Side-chain edits in a nanobody directed at uroporphyrin-III C-methyltransferase

The starting design is a 119-residue nanobody (VHH) that sits against a helical stretch and a neighbouring loop of its target, a bacterial uroporphyrin-III C-methyltransferase. All complexes described here are modelled, and the outcomes drawn from them are predictions, not measurements.

Target sequence: MDRRNEMIKLKRAYEPASSDDGYRVLVDRLWPRGIAKANLKIDSWEKDLGPSTELRKWFGHDPERWSEFRRRYLHELDDPGKQPLLESLADRARHGTVTLIYSARDTEHNQAVVLKEALDRRIAPGTA

Starting binder sequence: QLQLVESGGGLVQPGGSLRLSCEASGFTVSANLNYWYRQAPGKQRELVAFIRIDGSTNYADSVKGRFTISRDNAKNTVYLQMNSLRPEDTAIYYCVTVLFIRRKYTLYWGKGTPVTVSS

Predicted starting complex, target first:
Amino acid sequence: MDRRNEMIKLKRAYEPASSDDGYRVLVDRLWPRGIAKANLKIDSWEKDLGPSTELRKWFGHDPERWSEFRRRYLHELDDPGKQPLLESLADRARHGTVTLIYSARDTEHNQAVVLKEALDRRIAPGTA
Amino acid sequence: QLQLVESGGGLVQPGGSLRLSCEASGFTVSANLNYWYRQAPGKQRELVAFIRIDGSTNYADSVKGRFTISRDNAKNTVYLQMNSLRPEDTAIYYCVTVLFIRRKYTLYWGKGTPVTVSS
Repeated sequence: MDRRNEMIKLKRAYEPASSDDGYRVLVDRLWPRGIAKANLKIDSWEKDLGPSTELRKWFGHDPERWSEFRRRYLHELDDPGKQPLLESLADRARHGTVTLIYSARDTEHNQAVVLKEALDRRIAPGTA
Repeated sequence: QLQLVESGGGLVQPGGSLRLSCEASGFTVSANLNYWYRQAPGKQRELVAFIRIDGSTNYADSVKGRFTISRDNAKNTVYLQMNSLRPEDTAIYYCVTVLFIRRKYTLYWGKGTPVTVSS
């Protein structure tokens, strides 16, 4: 989007924090391995926005399962209990950068990519 | 210490109106996102409407044009004006506020107020 720095950014937990990250949200259900809690700069940990344990285990980071994982995770995010959490992050993103922090090695096929997609839809005019 | 108390539910004929109230204690309604949800017997809870911190609103398609969410900051109260009520609007209505507690967003739910629309 040319009129804004991407309002929702993605960054691996193992990359250095930057002042450009804005509001930093850890979106892993489990704490990133090898990082002490004192060493990961985050403003919130929204583990309840992550995919269910069942879905995460089924996906197993298998690229052949990506399309179905994305579909099922987007469906999980439609849950009435998750929608207000998404709106809270979207509201922040309308007023500044929000960076989703994740630990997966695959930077293109992970839950933060799907969560960004869901948030981008909410931020767009004329939608939720 | 935190409390959401819904009121204003009851029995009404189709086409009638009700105004639900949700009085908050322990936090300020205007500083948070506020929601109305409903749950009909045998169904999952569903979103009805919400009001953002800046005052903008969103509605479920099934209630657009009939329901209005609003708030009175001086009374620390959120309202749902329900007009042109239908039997399908029969449900327990819940007031919900999103609070930021211990570095995460948390839903805080009221106890609910029942609404019955029947002829």

Numbering is sequential along each chain and follows no antibody scheme. Binder residues L33, Y35, Y37, F50, V98 and L107 cover the target helix between P80 and S88, and binder R52 forms a salt bridge with target E87. The binder's CDR3 loop runs alongside target residues I42 to D48, with binder Y105 reaching both this segment and the helix. Each step edits the parent sequence, meaning the best design so far.

Step 1 makes the edits F50→L/F100→Y/Y105→F/L107→T. In the parent, F50 rests on target E87, F100 on target S44, and L107 on target G81, P84 and L85, while Y105 contacts target E46 and S88 and hydrogen-bonds to R92. The variant scores far below the parent, and no reliable pose emerges. Removing the Y105 hydroxyl and shortening L107 are both plausible causes, but the edits cannot be judged separately.

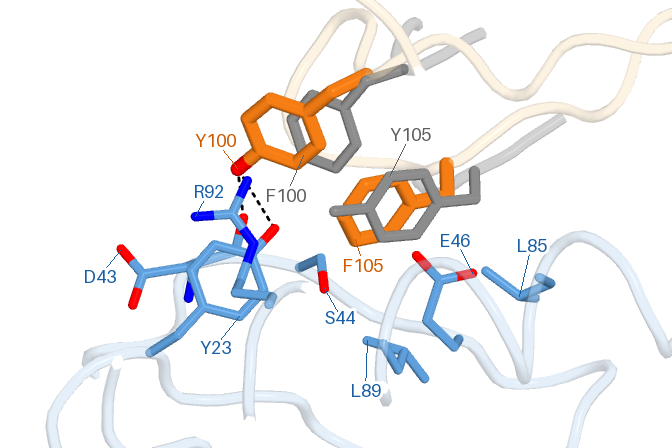
Binder edits Y105→F/F100→Y near target S44, E46 and R92, with old side chains gray, new ones orange and target residues blue. Dashes in these pictures mark polar contacts in a single prediction; the description keeps to bonds found in a majority of the models.

Step 2 is N58→S in CDR2, where the asparagine only grazes T127 and A128 at the target's C-terminus. The modelled interface deteriorates. Serine has no stable contact with the target, though the loss of so marginal an interaction hardly explains the result.

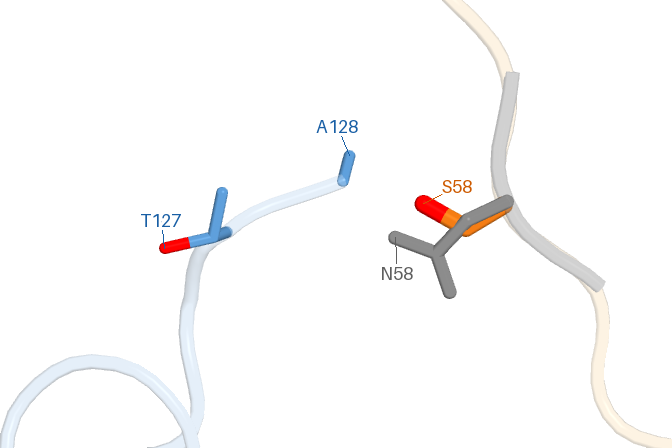
Binder edit N58→S with target T127 and A128.

Step 3, K104→R, replaces a CDR3 lysine that forms a salt bridge with target D48. The variant scores above the starting design and becomes the parent sequence. Arginine pairs with the same aspartate. Its broader guanidinium group may suit the local geometry, but the unchanged partner leaves the reason uncertain.

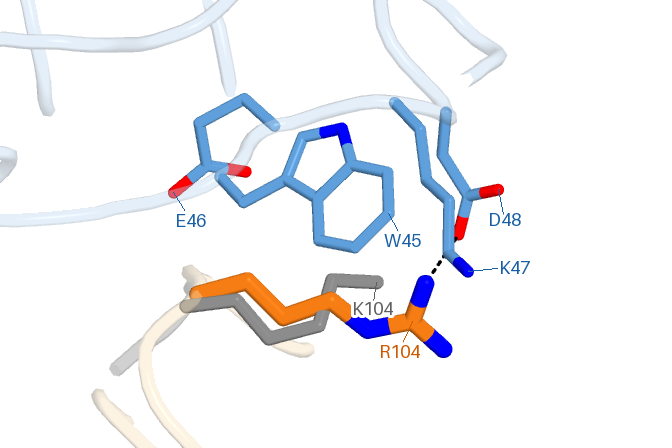
Binder edit K104→R beside target W45, E46, K47 and D48.

Step 4 introduces R52→L in CDR2. The arginine pairs with target E87 and also lies close to the like-charged target R94. By the score, the variant is far inferior, and it cannot be placed on the target with confidence. Leucine removes both the possible repulsion and the salt bridge, which suggests that the attraction to E87 matters more.

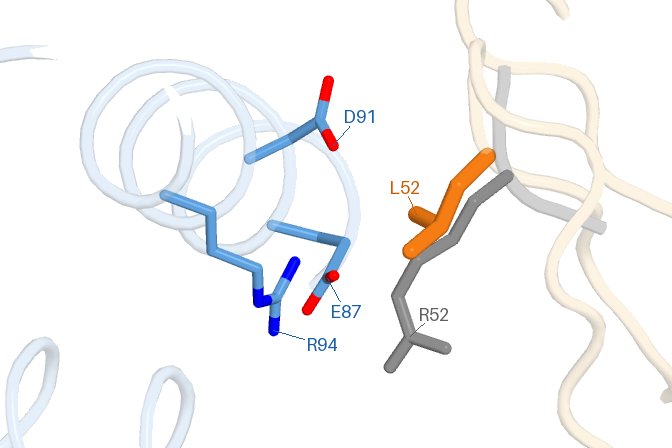
Binder edit R52→L with target E87, D91 and R94.

In step 5, V98→F alters a valine at the base of CDR3 that lies against target P84. The modelled interface deteriorates sharply, leaving no dependable pose. That proline is already surrounded by binder Y35, Y37 and L107, so there is probably too little room for a phenyl ring.

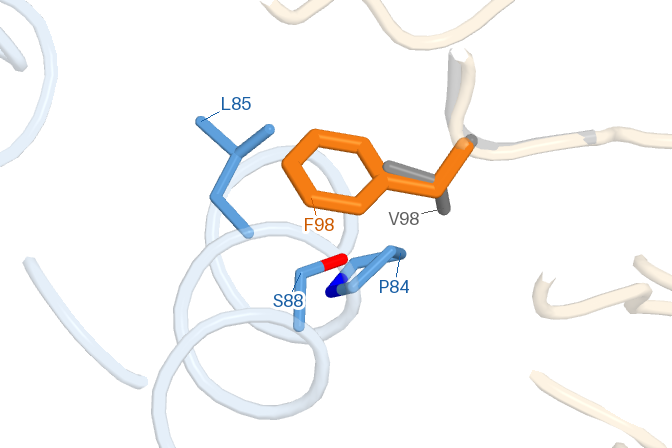
Binder edit V98→F, with the variant laid onto the earlier design's pose, near target P84, L85 and S88.

Step 6 combines L33→S/I101→L/R103→G/R104→S. Beforehand, L33 lies against target E87 and S88, I101 has no stable partner, R103 shares a backbone hydrogen bond with target W45, and R104 pairs with target D48. The modelled interface improves, and all four edits pass into the parent sequence. Neither S33 nor L101 holds a steady contact, G103 keeps the backbone bond, and S104 only brushes target W45 and E46. Elsewhere, binder L47 and R52 gain packing against target Q83 and E87, respectively, while binder Y105 loses a contact with target L89. Smaller side chains may let the binder settle better on the helix, although no single edit can be credited. The D48 salt bridge is evidently dispensable in this combination.

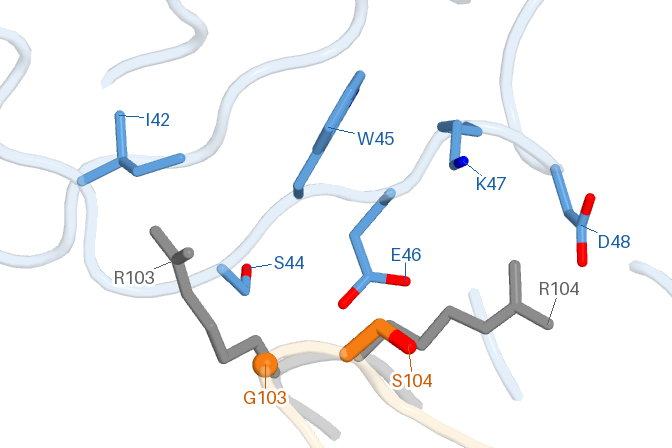
Binder edits R103→G/R104→S alongside target S44, W45, E46 and D48.

Step 7 is L107→D, at a CDR3 leucine that covers target P84 and L85. The variant scores far below the parent and has no convincing placement. Aspartate is branched much like leucine but carries a charge, and burying that charge against proline and leucine is likely to be costly.

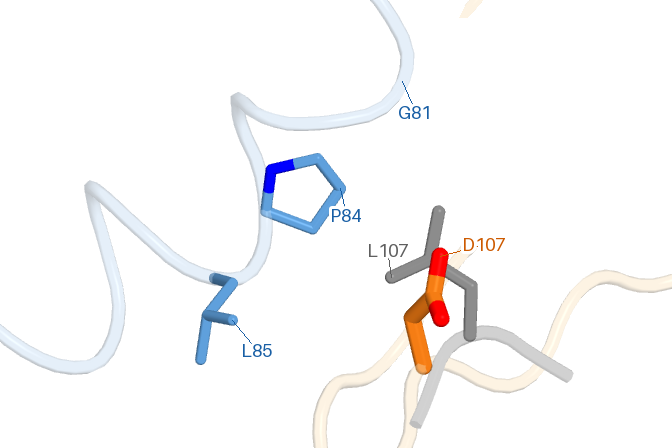
Binder edit L107→D with target G81, P84 and L85.

Step 8 makes the edit Y105→Q. The tyrosine lies against target E46 and S88, with a backbone hydrogen bond to E46 and a further hydrogen bond to target R92. The result is inferior by the score. Glutamine retains the E46 contacts, packs against target L85, and hydrogen-bonds to the L85 backbone and to S88, but the R92 bond is gone. Binder L47 also leaves target Q83, and binder D54 comes near the like-charged target D91. The new polar contacts apparently do not make up for a rigid ring that reaches R92.

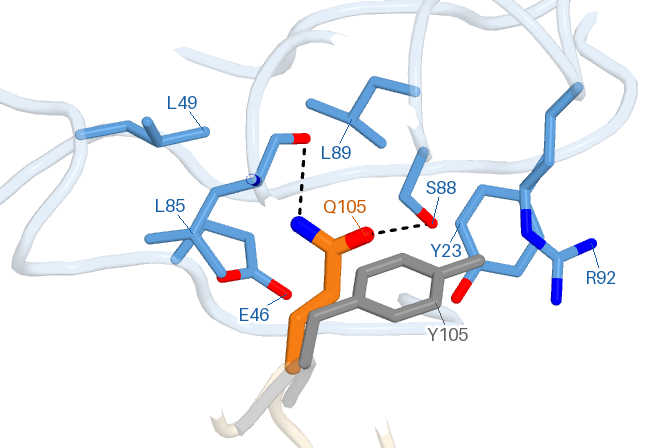
Binder edit Y105→Q among target E46, L85, S88 and R92.

Step 9, R52→N, changes the arginine that now both packs against target E87 and pairs with its charge, still near target R94. The modelled interface deteriorates greatly. Asparagine hydrogen-bonds to E87, and the contact between binder L47 and target Q83 disappears. Together with the leucine variant, this suggests that the position needs length and positive charge, and that polarity alone is insufficient.

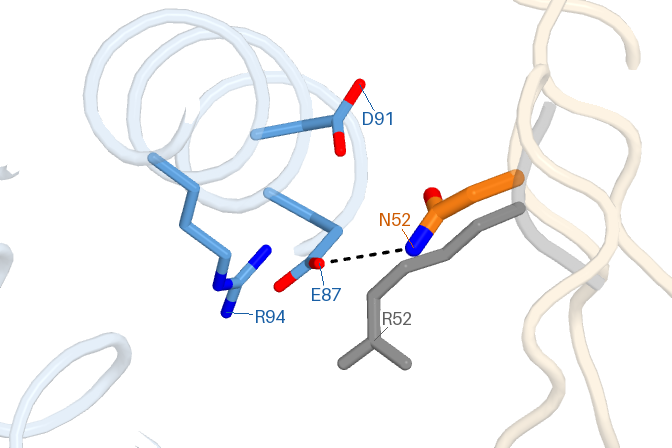
Binder edit R52→N with target E87, D91 and R94.

Step 10 introduces I53→V at a CDR2 position with no lasting target contact. The variant scores about level with the parent, which is retained. Valine likewise finds no stable partner, so trimming one carbon here probably leaves the interface undisturbed.

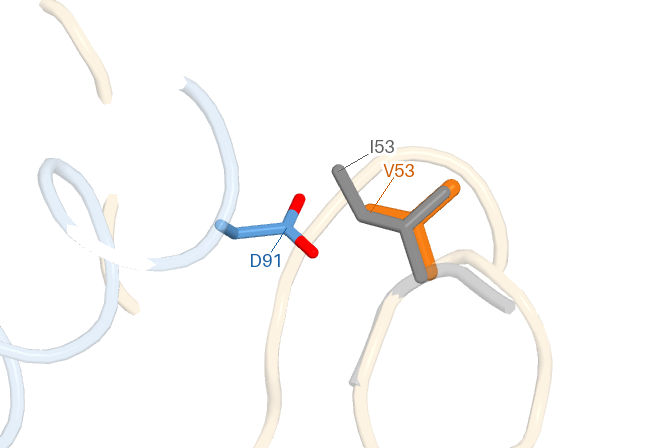
Binder edit I53→V with target D91.

Step 11 applies S33→L/N58→S/F100→L/S104→R. In the parent, S33 and N58 have no steady contacts, F100 rests on target S44, and S104 skims target W45 and E46. This combination is far inferior by the score. L33 regains its packing against target E87 and S88, but the other new residues make only glancing contacts: S58 with target A128, L100 with target Y23, S44 and R92, and R104 with target S44 to E46. Binder Y105 again meets target L89, and binder L47 loses target Q83. This partial reversal of step 6 may contribute, as may the missing F100 ring and N58→S, which was unfavorable alone.

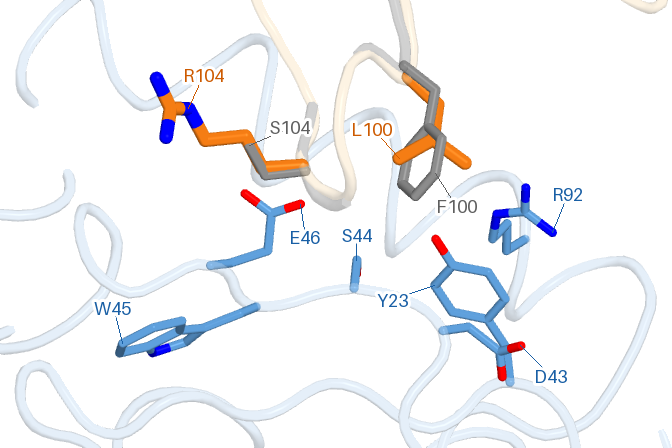
Binder edits F100→L/S104→R near target Y23, S44, W45, E46 and R92.

Step 12 edits CDR3 with F100→H/G103→F/S104→E/Y105→R. The parent residues line target S44, W45 and E46, with G103 bonded to the W45 backbone and Y105 extending to target S88 and R92. The variant scores far below the parent, and its pose is unresolved. A bulky residue in place of glycine could distort the loop, and glutamate could be repelled by target E46 and D48, but neither effect is isolated.

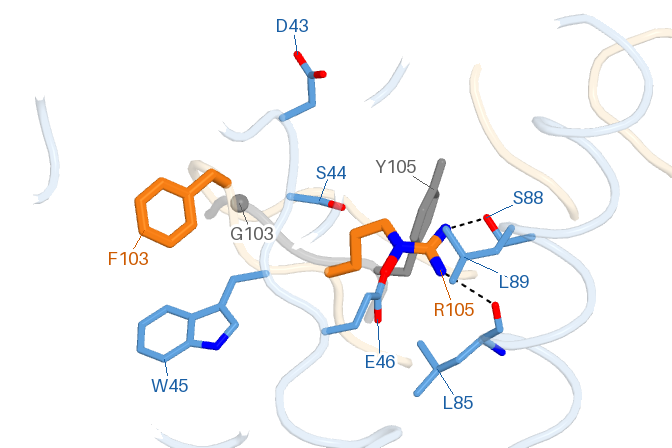
Binder edits Y105→R/G103→F with target S44, W45, E46 and S88.

Step 13 consists of Y35→W/F100→M/S104→N/Y105→R. Before the edits, Y35 sits on target P84, F100 on target S44, S104 lightly on target W45 and E46, and Y105 between target E46, S88 and R92. The modelled interface deteriorates substantially. W35 spreads over target Q83, P84 and E87, M100 keeps the S44 contact, and N104 meets target K47. R105 packs against target S44, E46 and L85, forms a salt bridge with E46, and hydrogen-bonds to S88 and the W45 backbone. However, the R92 bond is lost, as is the packing of binder L47 against target Q83 and of binder R52 against target E87. The new contacts may come at the expense of the overall fit on the helix.

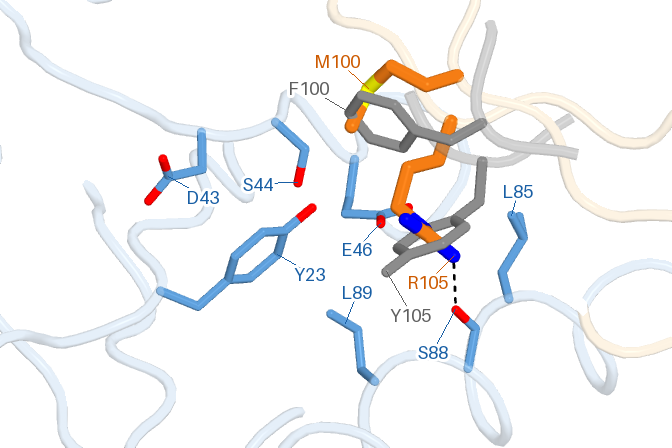
Binder edits Y105→R/F100→M with target S44, E46, L85 and S88.

Step 14 changes the same positions through Y35→M/F100→Y/S104→F/Y105→R, again replacing residues that touch target P84, the loop from S44 to E46, and S88 and R92. By the score it is far inferior, and no trustworthy arrangement of the complex is found. Every variant carrying Y105→R fares badly, consistent with a preference for tyrosine, although other edits always accompany it.

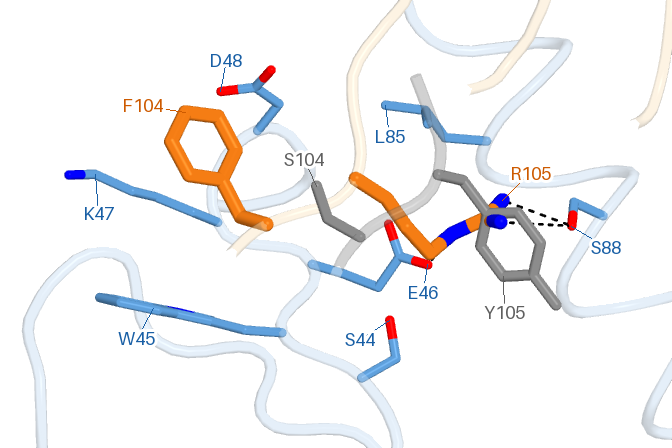
Binder edits Y105→R/S104→F near target W45, E46, K47 and D48.

Step 15 makes the edits F50→Y/F100→Y/S104→N/L107→K. In the parent, F50 contacts target E87, F100 and more faintly S104 touch the target loop, and L107 covers target P84 and L85. The variant scores far below the parent. It adopts a different pose, in which Y50 lies against target R94, Y100 has no stable partner, and N104 hydrogen-bonds to target E6 and K116. K107 rests on target M7 and R94 and bonds to the backbones of target N5, A93 and R94. As with aspartate, a charge at binder position 107 may be incompatible with the original nonpolar patch, though the other edits could share responsibility.

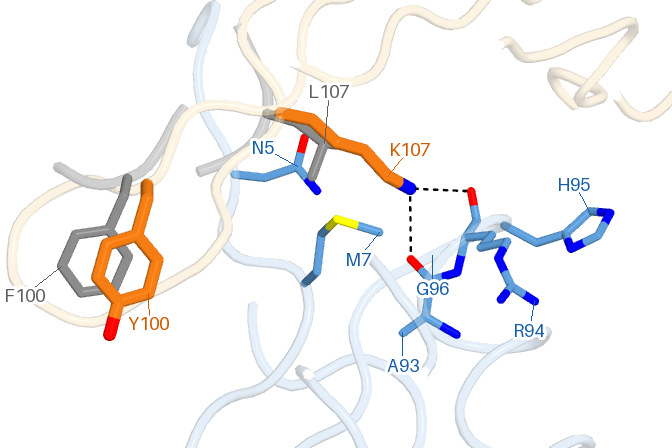
Binder edits L107→K/F100→Y, with the old binder laid onto the new pose, near target N5, M7, A93 and R94.

Step 16 combines I53→R/G103→F/S104→F/L107→N. I53 has no steady partner, G103 bonds to the target W45 backbone, S104 grazes target W45 and E46, and L107 lies on target P84 and L85. The modelled interface deteriorates severely, and the binder has no well-defined position. Crowding within CDR3 and a polar amide facing the nonpolar patch are both reasonable explanations.

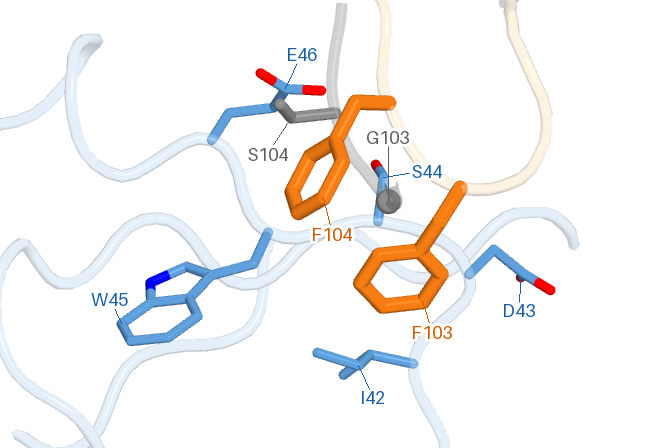
Binder edits G103→F/S104→F alongside target I42 to E46.

Step 17 is G103→P, at the glycine whose backbone hydrogen-bonds to that of target W45. The variant is far inferior by the score and yields no reliable pose. Proline lacks an amide hydrogen and restricts backbone angles, so it probably disrupts a pairing that both arginine and glycine support.

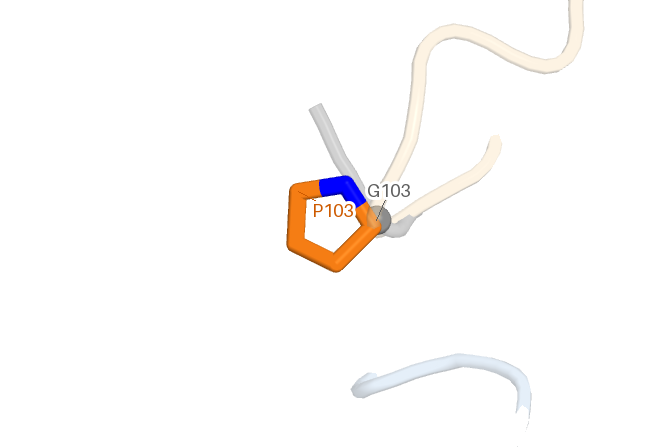
Close-up of binder edit G103→P.

The best design overall is the one from step 6. It scores above the starting design, has a confidently predicted interface, and differs from the start by L33→S/I101→L/R103→G/K104→S, with serine superseding the arginine of step 3.

Final binder sequence: QLQLVESGGGLVQPGGSLRLSCEASGFTVSANSNYWYRQAPGKQRELVAFIRIDGSTNYADSVKGRFTISRDNAKNTVYLQMNSLRPEDTAIYYCVTVLFLRGSYTLYWGKGTPVTVSS

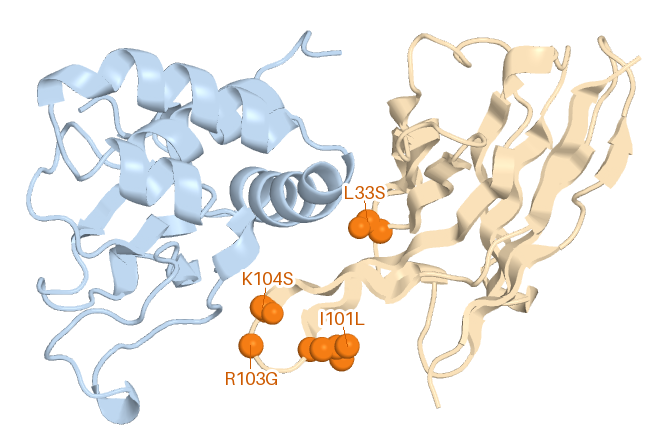
The whole final complex, with the target pale blue, the binder pale orange and side chains that differ from the start as orange spheres.

The predictions favor a binder that holds the target helix and the adjacent loop together. Around target P80 to L85, the interface rests on binder Y35, Y37, L47, V98 and L107, with single edits supporting a compact side chain at 98 and a nonpolar one at 107. Target E87 is best met by binder R52, despite the nearby target R94, with binder F50 packed alongside. At binder position 105, tyrosine is preferred, linking target E46 to S88 and R92. Along the loop, binder F100 covers target S44, though its contribution is never isolated, and binder position 103 needs a backbone able to pair with target W45. Small residues at binder positions 33, 103 and 104 are favored as a group, together with L101.

The predictions argue against bulk at binder position 98, charge at 107, proline at 103, and replacing R52 with a shorter neutral residue. They also caution against trading the Y105 ring for extra polar contacts, since additional hydrogen bonds need not give a better modelled interface.